Biochemist: Which surface of the bacterial phosphocarrier protein HPr does this nanobody cover?

The target sequence is MAERELTISNKLGLHARASAKLVQLASRYKAAVFISARGREVNAKSIMGLMLLAAPKGTPIKLRTDGEDADAALAAAVDLFERKFDEGE

The starting nanobody is QVQLVESGGGLVQPGGSLRLSCAASGSISSIFVMGWYRQAPGEQRESVASMYPPGFALYADSVKGRFTISRDNAKNTVALQMNSLKPEDTAVYYCHAKSMVGGVRRKYWGQGTQVTVSS

Backbone model:
């Protein structure tokens, strides 16, 4: 089990396009991937879950991974957030 | 710990193609992403394409449909096929990798290879 706290930094936050990228990335790993914000934890492999979270820029979040490739999955998910989902802003 | 060796840059006419290659060596088992960044004169270095080893590829909007990143896992290389090149693609292209060991993230850069798209 691995976890990392960070703050959403891309302009539009976890909108549909960013959420789809996170789902696509997370779904490539065997580990379970979770994201929590504002007192809720959702499955990062579920587009419905991420859209319900809908966390805007500036939201503190926690990523949590569990499974055989949990460390790699966490590193990749954190990287996607830190690069602002390649949205330029 | 990780060394990146790039090749394939050069001068091409608009509409042409180039293929960049990058080989990683050293402590490569902890690399969780490899890819390409570019920097034009007077601009900030920007991401072009990235490959997460399970097979997820991410591209800058300006290169989608024209550039393809691929990985040869047996040789620990990534390649960037650049088609339909435009003058605005002119830049130094850097191979880039990130690793994670014990919660410590490390970033690695190649020396860069010049790509010039000009008549």

Structural biologist: Mostly a helical face, spanning HPr's K21 to R28 and A75 to R83. Numbering is sequential along each chain, with no antibody scheme. The structures are computed, and every effect on binding comes from scoring a modelled interface, with nothing measured.

Biochemist: We begin with the nanobody edits I28S, F32Y and L58N. I28 has no steady contact, F32 rests on HPr's A75, A76 and D79, and L58 on its K21, R83 and D86.

Structural biologist: The variant ranks far worse. No reliable binding pose emerges, so contacts cannot explain the loss.

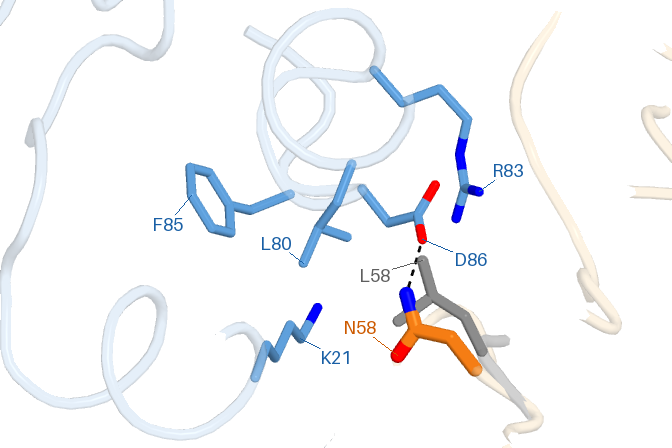
L58N near HPr's K21, R83 and D86, with the old side chain gray, the new one orange and target residues blue. Here and below, any dashes link polar atoms that lie close in one sampled model; the text counts only contacts that most of the models share.

Biochemist: Next, F32Y and L58N come with R105S. R105 forms salt bridges with HPr's D79 and E82 but lies near its positive R4.

Structural biologist: Predicted affinity decreases sharply, again without a dependable pose. The shared edits are suspects, but neither is isolated.

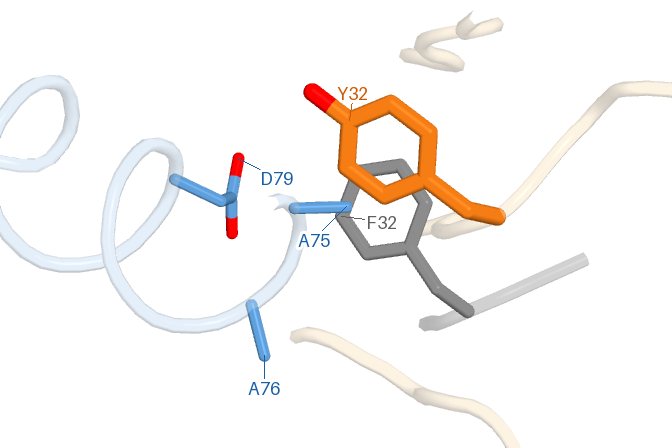
F32Y beside HPr's A75, A76 and D79.

Biochemist: What about F32V, V33T and L58M? F32 and L58 sit as before, and V33 grazes HPr's D79 and R83.

Structural biologist: That comes out far behind in the prediction. M58 lies against HPr's K21, L25 and L80, but V32 only brushes its A75, and T33 its D79. Valine may be too short to cover the alanines.

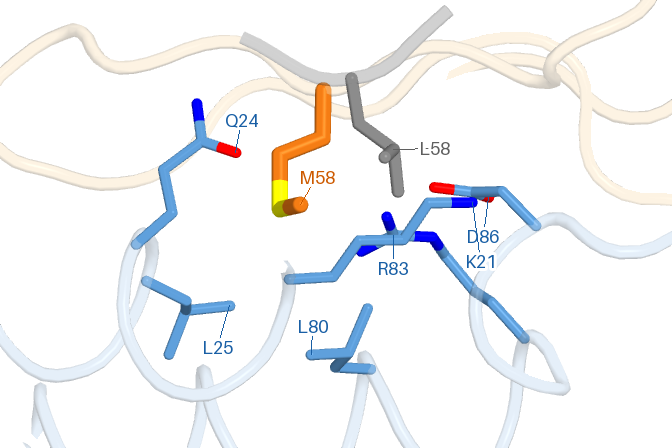
L58M among HPr's K21, L25, L80 and R83.

Biochemist: Now P53D and R105F. P53 has no regular partner, while R105 pairs with HPr's D79 and E82.

Structural biologist: Predicted affinity increases, and this becomes the working design. F105 lies on HPr's R4, A75 and V78, D53 skims its Y29, and the nanobody's G103 backbone hydrogen-bonds to target R4. Nonpolar packing and relief of charge repulsion plausibly outweigh the lost salt bridges, though D53 may contribute.

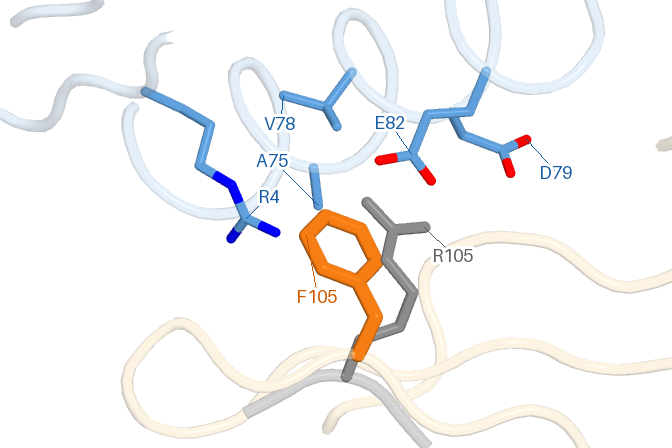
R105F with HPr's R4, A75, V78, D79 and E82.

Biochemist: Then come F32N, L58I and F105H. F32 covers HPr's A75, A76 and D79, L58 its K21 and D86, and F105 its R4, A75 and V78.

Structural biologist: This is expected to be a much weaker binder, and the pose shifts. N32 moves to HPr's A72 and A75, I58 makes a backbone hydrogen bond with its R83, and H105 keeps only its R4. Polar replacements probably suit the alanine and valine surface poorly.

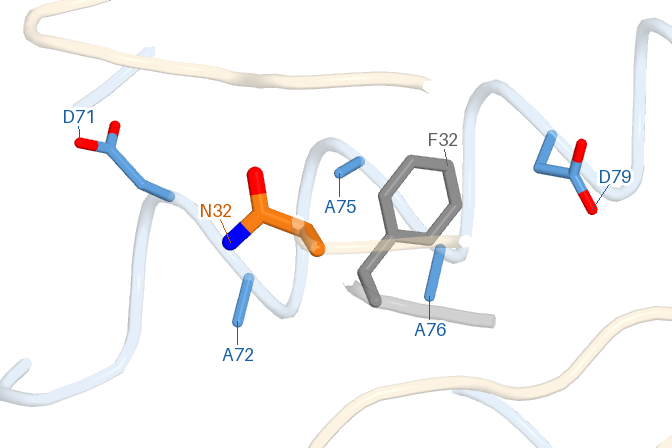
F32N near HPr's A72, A75, A76 and D79.

Biochemist: And F32W with M100F? F32 sits on HPr's alanine patch, with M100 on its D71 and A75.

Structural biologist: The pair is far inferior by the score, with no trustworthy pose. Larger rings might crowd each other around target A75, but that is conjecture.

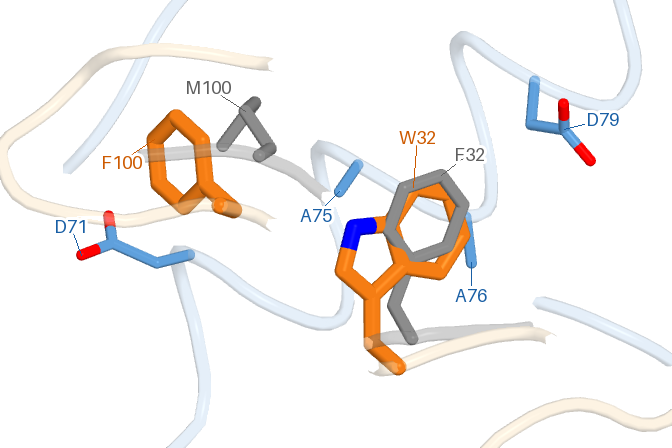
F32W and M100F by HPr's D71, A75, A76 and D79.

Biochemist: The next step is P54L and G55Y. P54 leans on HPr's R28 and Y29, and G55 hardly reaches its R28.

Structural biologist: It ranks worse. Y55 gains packing and a backbone hydrogen bond with HPr's R28, but L54 has no stable contact. The gain apparently fails to replace the snug fit at 54.

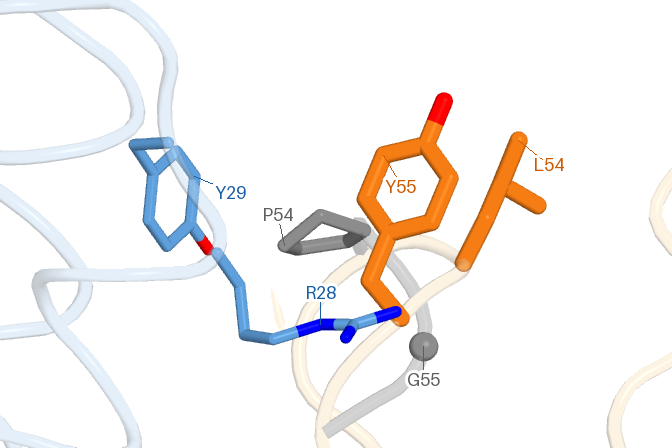
P54L and G55Y beside HPr's R28 and Y29.

Biochemist: How about V33Y, G55W and K98H? V33 brushes HPr's D79, G55 its R28, and K98 forms a salt bridge with its D79.

Structural biologist: Predicted affinity decreases greatly, and no pose is convincing. Added bulk or the removal of lysine's charge could be responsible.

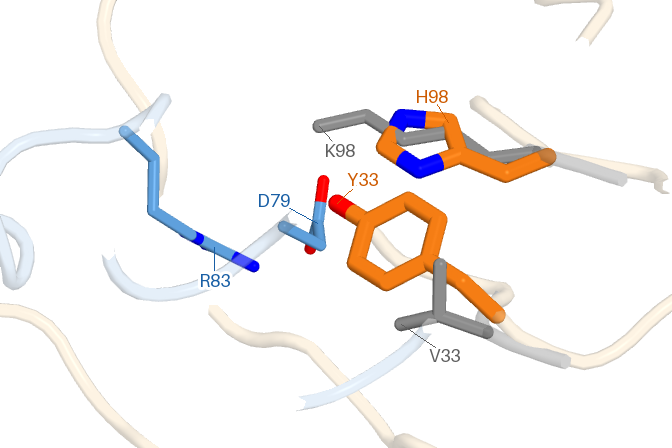
K98H and V33Y near HPr's D79 and R83, overlaid on the earlier design's pose.

Biochemist: Now L58D and M100Y. L58 contacts HPr's K21 and D86, and M100 its D71 and A75.

Structural biologist: The variant falls far behind in the prediction. Y100 touches just HPr's A75. D58 forms a salt bridge with target R83 but sits near the similarly charged D86, and the nanobody's S47 and S50 lose their hydrogen bonds to that arginine. An acid seems ill suited here.

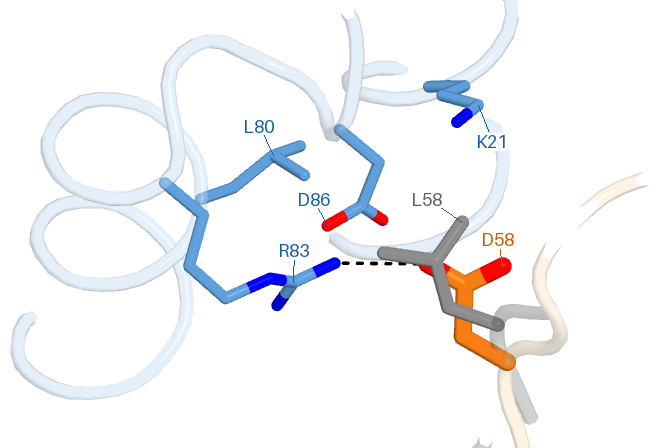
L58D among HPr's K21, L80, R83 and D86.

Biochemist: Suppose M100Y accompanies P54V, replacing the proline against HPr's R28 and Y29.

Structural biologist: That is superior by the score and becomes the working design. V54 keeps the packing and adds a backbone hydrogen bond to HPr's R28, D53 hydrogen-bonds to its Y29, and Y100 covers its D71 and A75. Both edits may help, and tolerance of Y100 points to L58D as the previous step's problem.

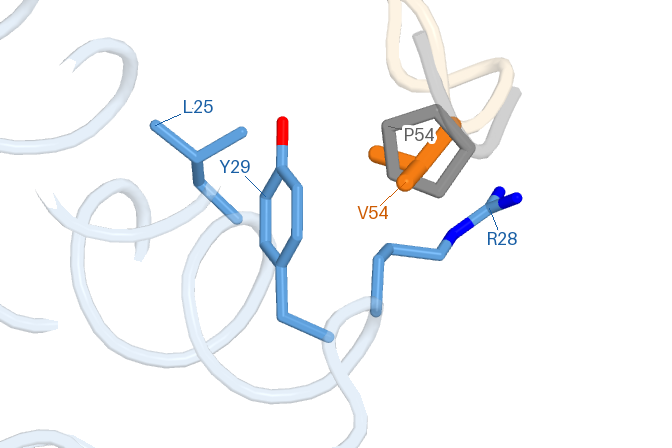
P54V next to HPr's L25, R28 and Y29.

Biochemist: Next are V33L and V54D. V33 skims HPr's D79 and R83, while V54 engages its R28 and Y29.

Structural biologist: A weaker binder is expected. L33 gains nothing. D54 still lies against HPr's R28 and Y29, but loses the backbone hydrogen bond and forms no salt bridge. Its charge may be partly buried without compensation.

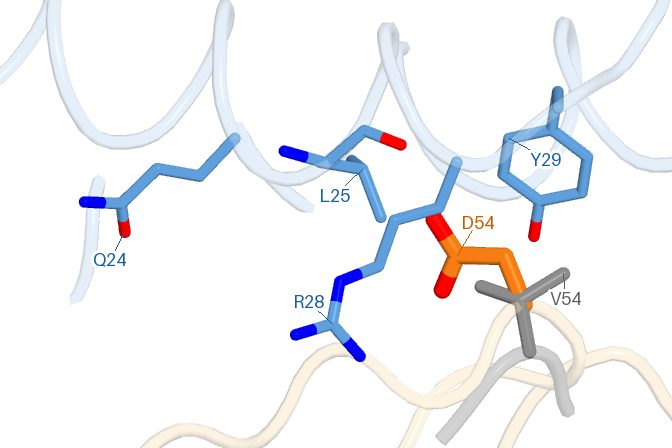
V54D near HPr's Q24, L25, R28 and Y29.

Biochemist: What of F32D, F56D and K98Y? F32 covers HPr's alanines, F56 its Q24 and L25, and K98 pairs with its D79.

Structural biologist: They rank far worse. D32 slips toward HPr's A72, and Y98 meets its D79 without a salt bridge. D56 gains one with target R28, probably a poor exchange for the lost aromatic packing.

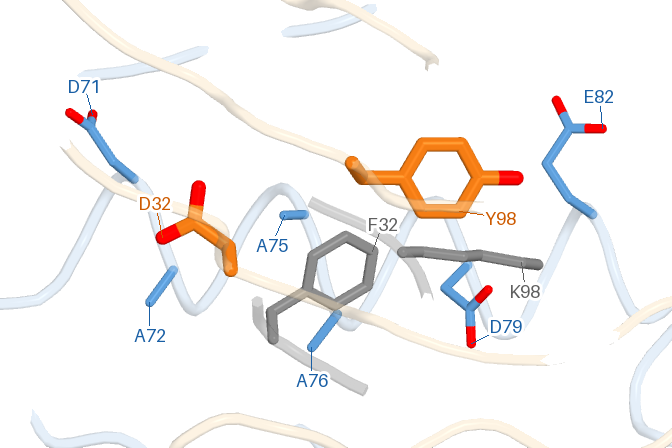
F32D and K98Y by HPr's A72, A75, A76 and D79.

Biochemist: Then I31F, S50Y and L58N. I31 has no lasting contact, S50 hydrogen-bonds to HPr's R83, and L58 rests on its K21 and R83.

Structural biologist: This comes out ahead in the prediction and is the new working design. Y50 lies against HPr's R83 and D86 and hydrogen-bonds to the latter, while N58 hydrogen-bonds to its K21 and D86. The nanobody's Y52 switches a hydrogen bond from target R83 to the L80 backbone, and F31 stays uninvolved. Neutral polar groups seem to suit these mixed charges. L58N is evidently acceptable here, which casts more suspicion on F32Y earlier.

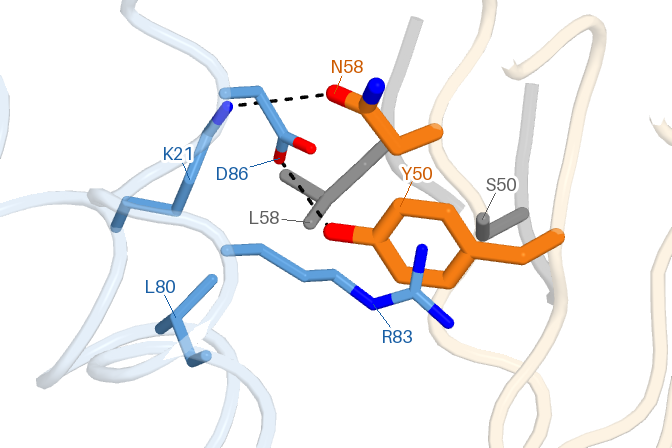
L58N and S50Y with HPr's K21, L80, R83 and D86.

Biochemist: Now F32L and F105H, changing the rings that meet HPr's A75 and its neighbors.

Structural biologist: The result is far inferior by the score, and its pose is uncertain. Both rings may be anchors, though their contributions cannot be separated.

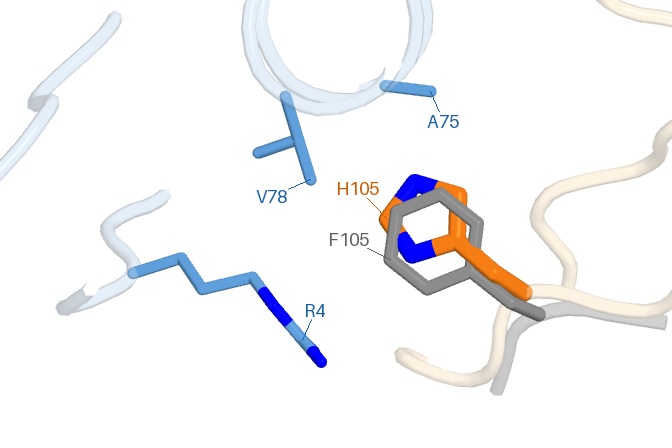
F105H near HPr's R4, A75 and V78, overlaid on the earlier design's pose.

Biochemist: And G55W, F56Y and Y100E? G55 grazes HPr's R28, F56 contacts its K21, Q24 and L25, and Y100 its D71, L74 and A75.

Structural biologist: Predicted affinity decreases steeply. W55 reaches HPr's R28 and Y29, seemingly displacing the nanobody's V54 from the arginine. Y56 loses target K21, and E100 retains only target A75, perhaps repelled by the nearby D71.

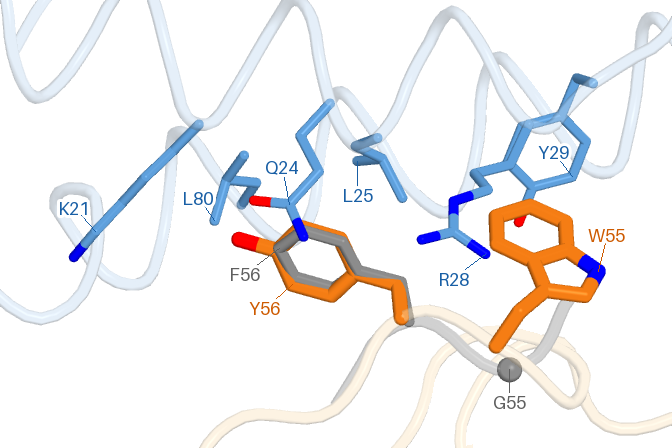
F56Y and G55W by HPr's K21, Q24, L25, R28 and Y29.

Biochemist: What about V33L with F105Y? V33 is marginal to HPr's D79 and R83, and F105 spans its R4, A75 and V78.

Structural biologist: The pair ranks worse. L33 stays marginal, and Y105 keeps only HPr's A75. The hydroxyl may unseat the ring, although V33L also appears in an earlier loss.

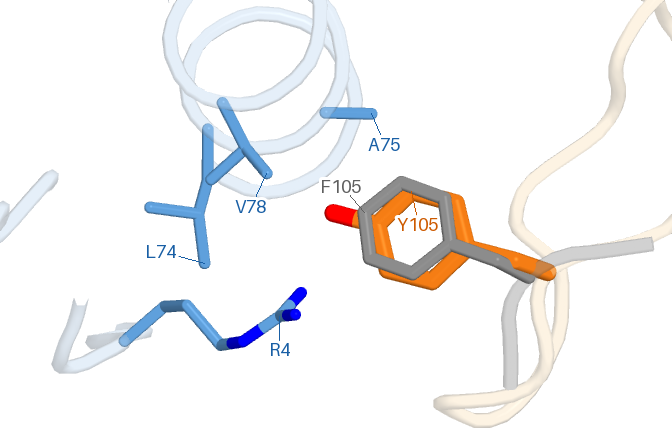
F105Y with HPr's R4, L74, A75 and V78.

Biochemist: Next, Y50L and N58I. Both old residues hydrogen-bond to HPr's D86, and N58 also to its K21.

Structural biologist: That is expected to be a far weaker binder. L50 touches HPr's R83, while I58 scarcely reaches its R83 and D86. Hydrocarbon side chains cannot supply those hydrogen bonds, which likely explains the drop.

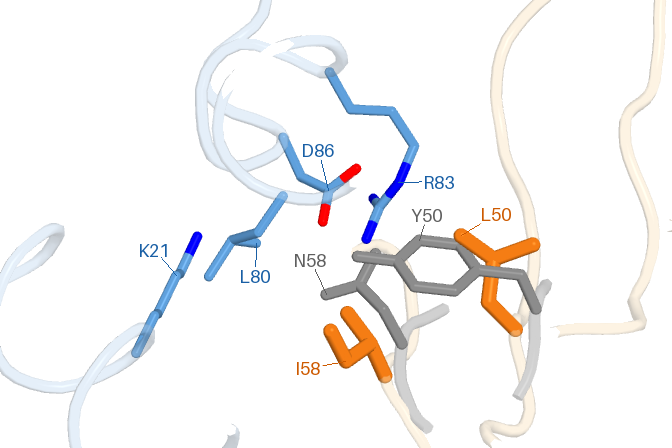
Y50L and N58I among HPr's K21, L80, R83 and D86.

Biochemist: And V54P with N58L? V54 holds HPr's R28 and Y29, and N58 links its K21 and D86.

Structural biologist: It comes out behind in the prediction. P54 preserves valine's contacts, though D53 loses its hydrogen bond to HPr's Y29. L58 only brushes target L80 and D86, so losing asparagine's hydrogen bonds is the likelier cause.

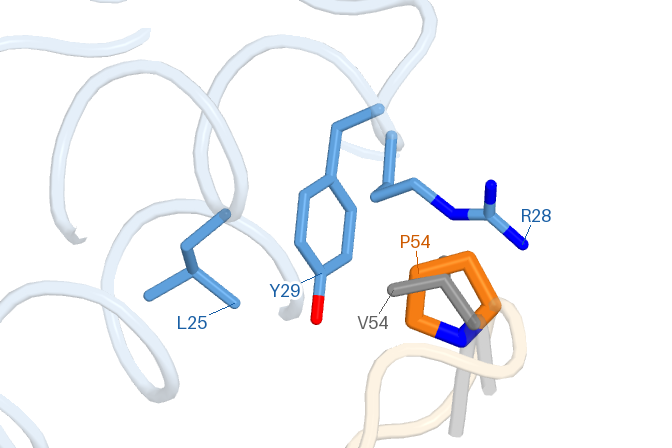
V54P beside HPr's L25, R28 and Y29.

Biochemist: Which design is best overall?

Structural biologist: The one carrying I31F, S50Y, P53D, P54V, L58N, M100Y and R105F. It ranks far better than the start, with a confidently predicted interface.

Its sequence is QVQLVESGGGLVQPGGSLRLSCAASGSISSFFVMGWYRQAPGEQRESVAYMYDVGFANYADSVKGRFTISRDNAKNTVALQMNSLKPEDTAVYYCHAKSYVGGVFRKYWGQGTQVTVSS

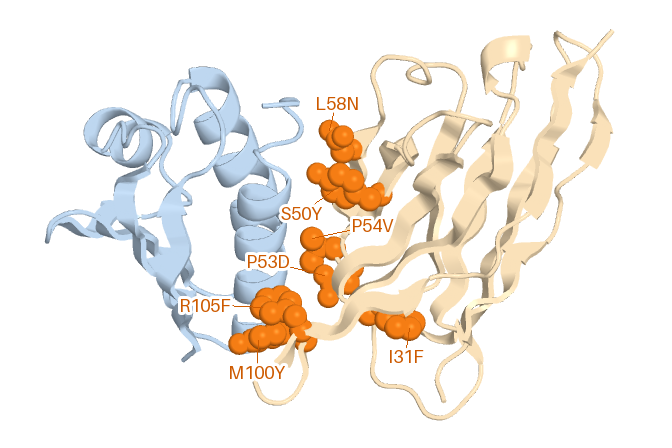
The final complex, with HPr pale blue, the nanobody pale orange and side chains that differ from the start as orange spheres.

Biochemist: So what does HPr want from a binder?

Structural biologist: The predictions favor aromatic cover around HPr's A75: nanobody F32 over target A75 and A76, Y100 toward target D71 and L74, and F105 against target R4 and V78. Nanobody Y52 and F56 cover target L25, and Y52 and K98 give target D79 a hydrogen bond and a salt bridge. Compact, nonpolar V54 suits HPr's R28 and Y29, with D53 bonding to that tyrosine. HPr's charged K21, R83 and D86 appear to prefer neutral hydrogen-bonding partners, Y50 and N58.

They disfavor replacing the nanobody's F32, putting polar rings at 105, adding bulk at 33 or 55, placing acids at 54, 56, 58 or 100, and stripping the polar groups from 50 and 58. Since edits always come in combination, each single-position preference remains an inference.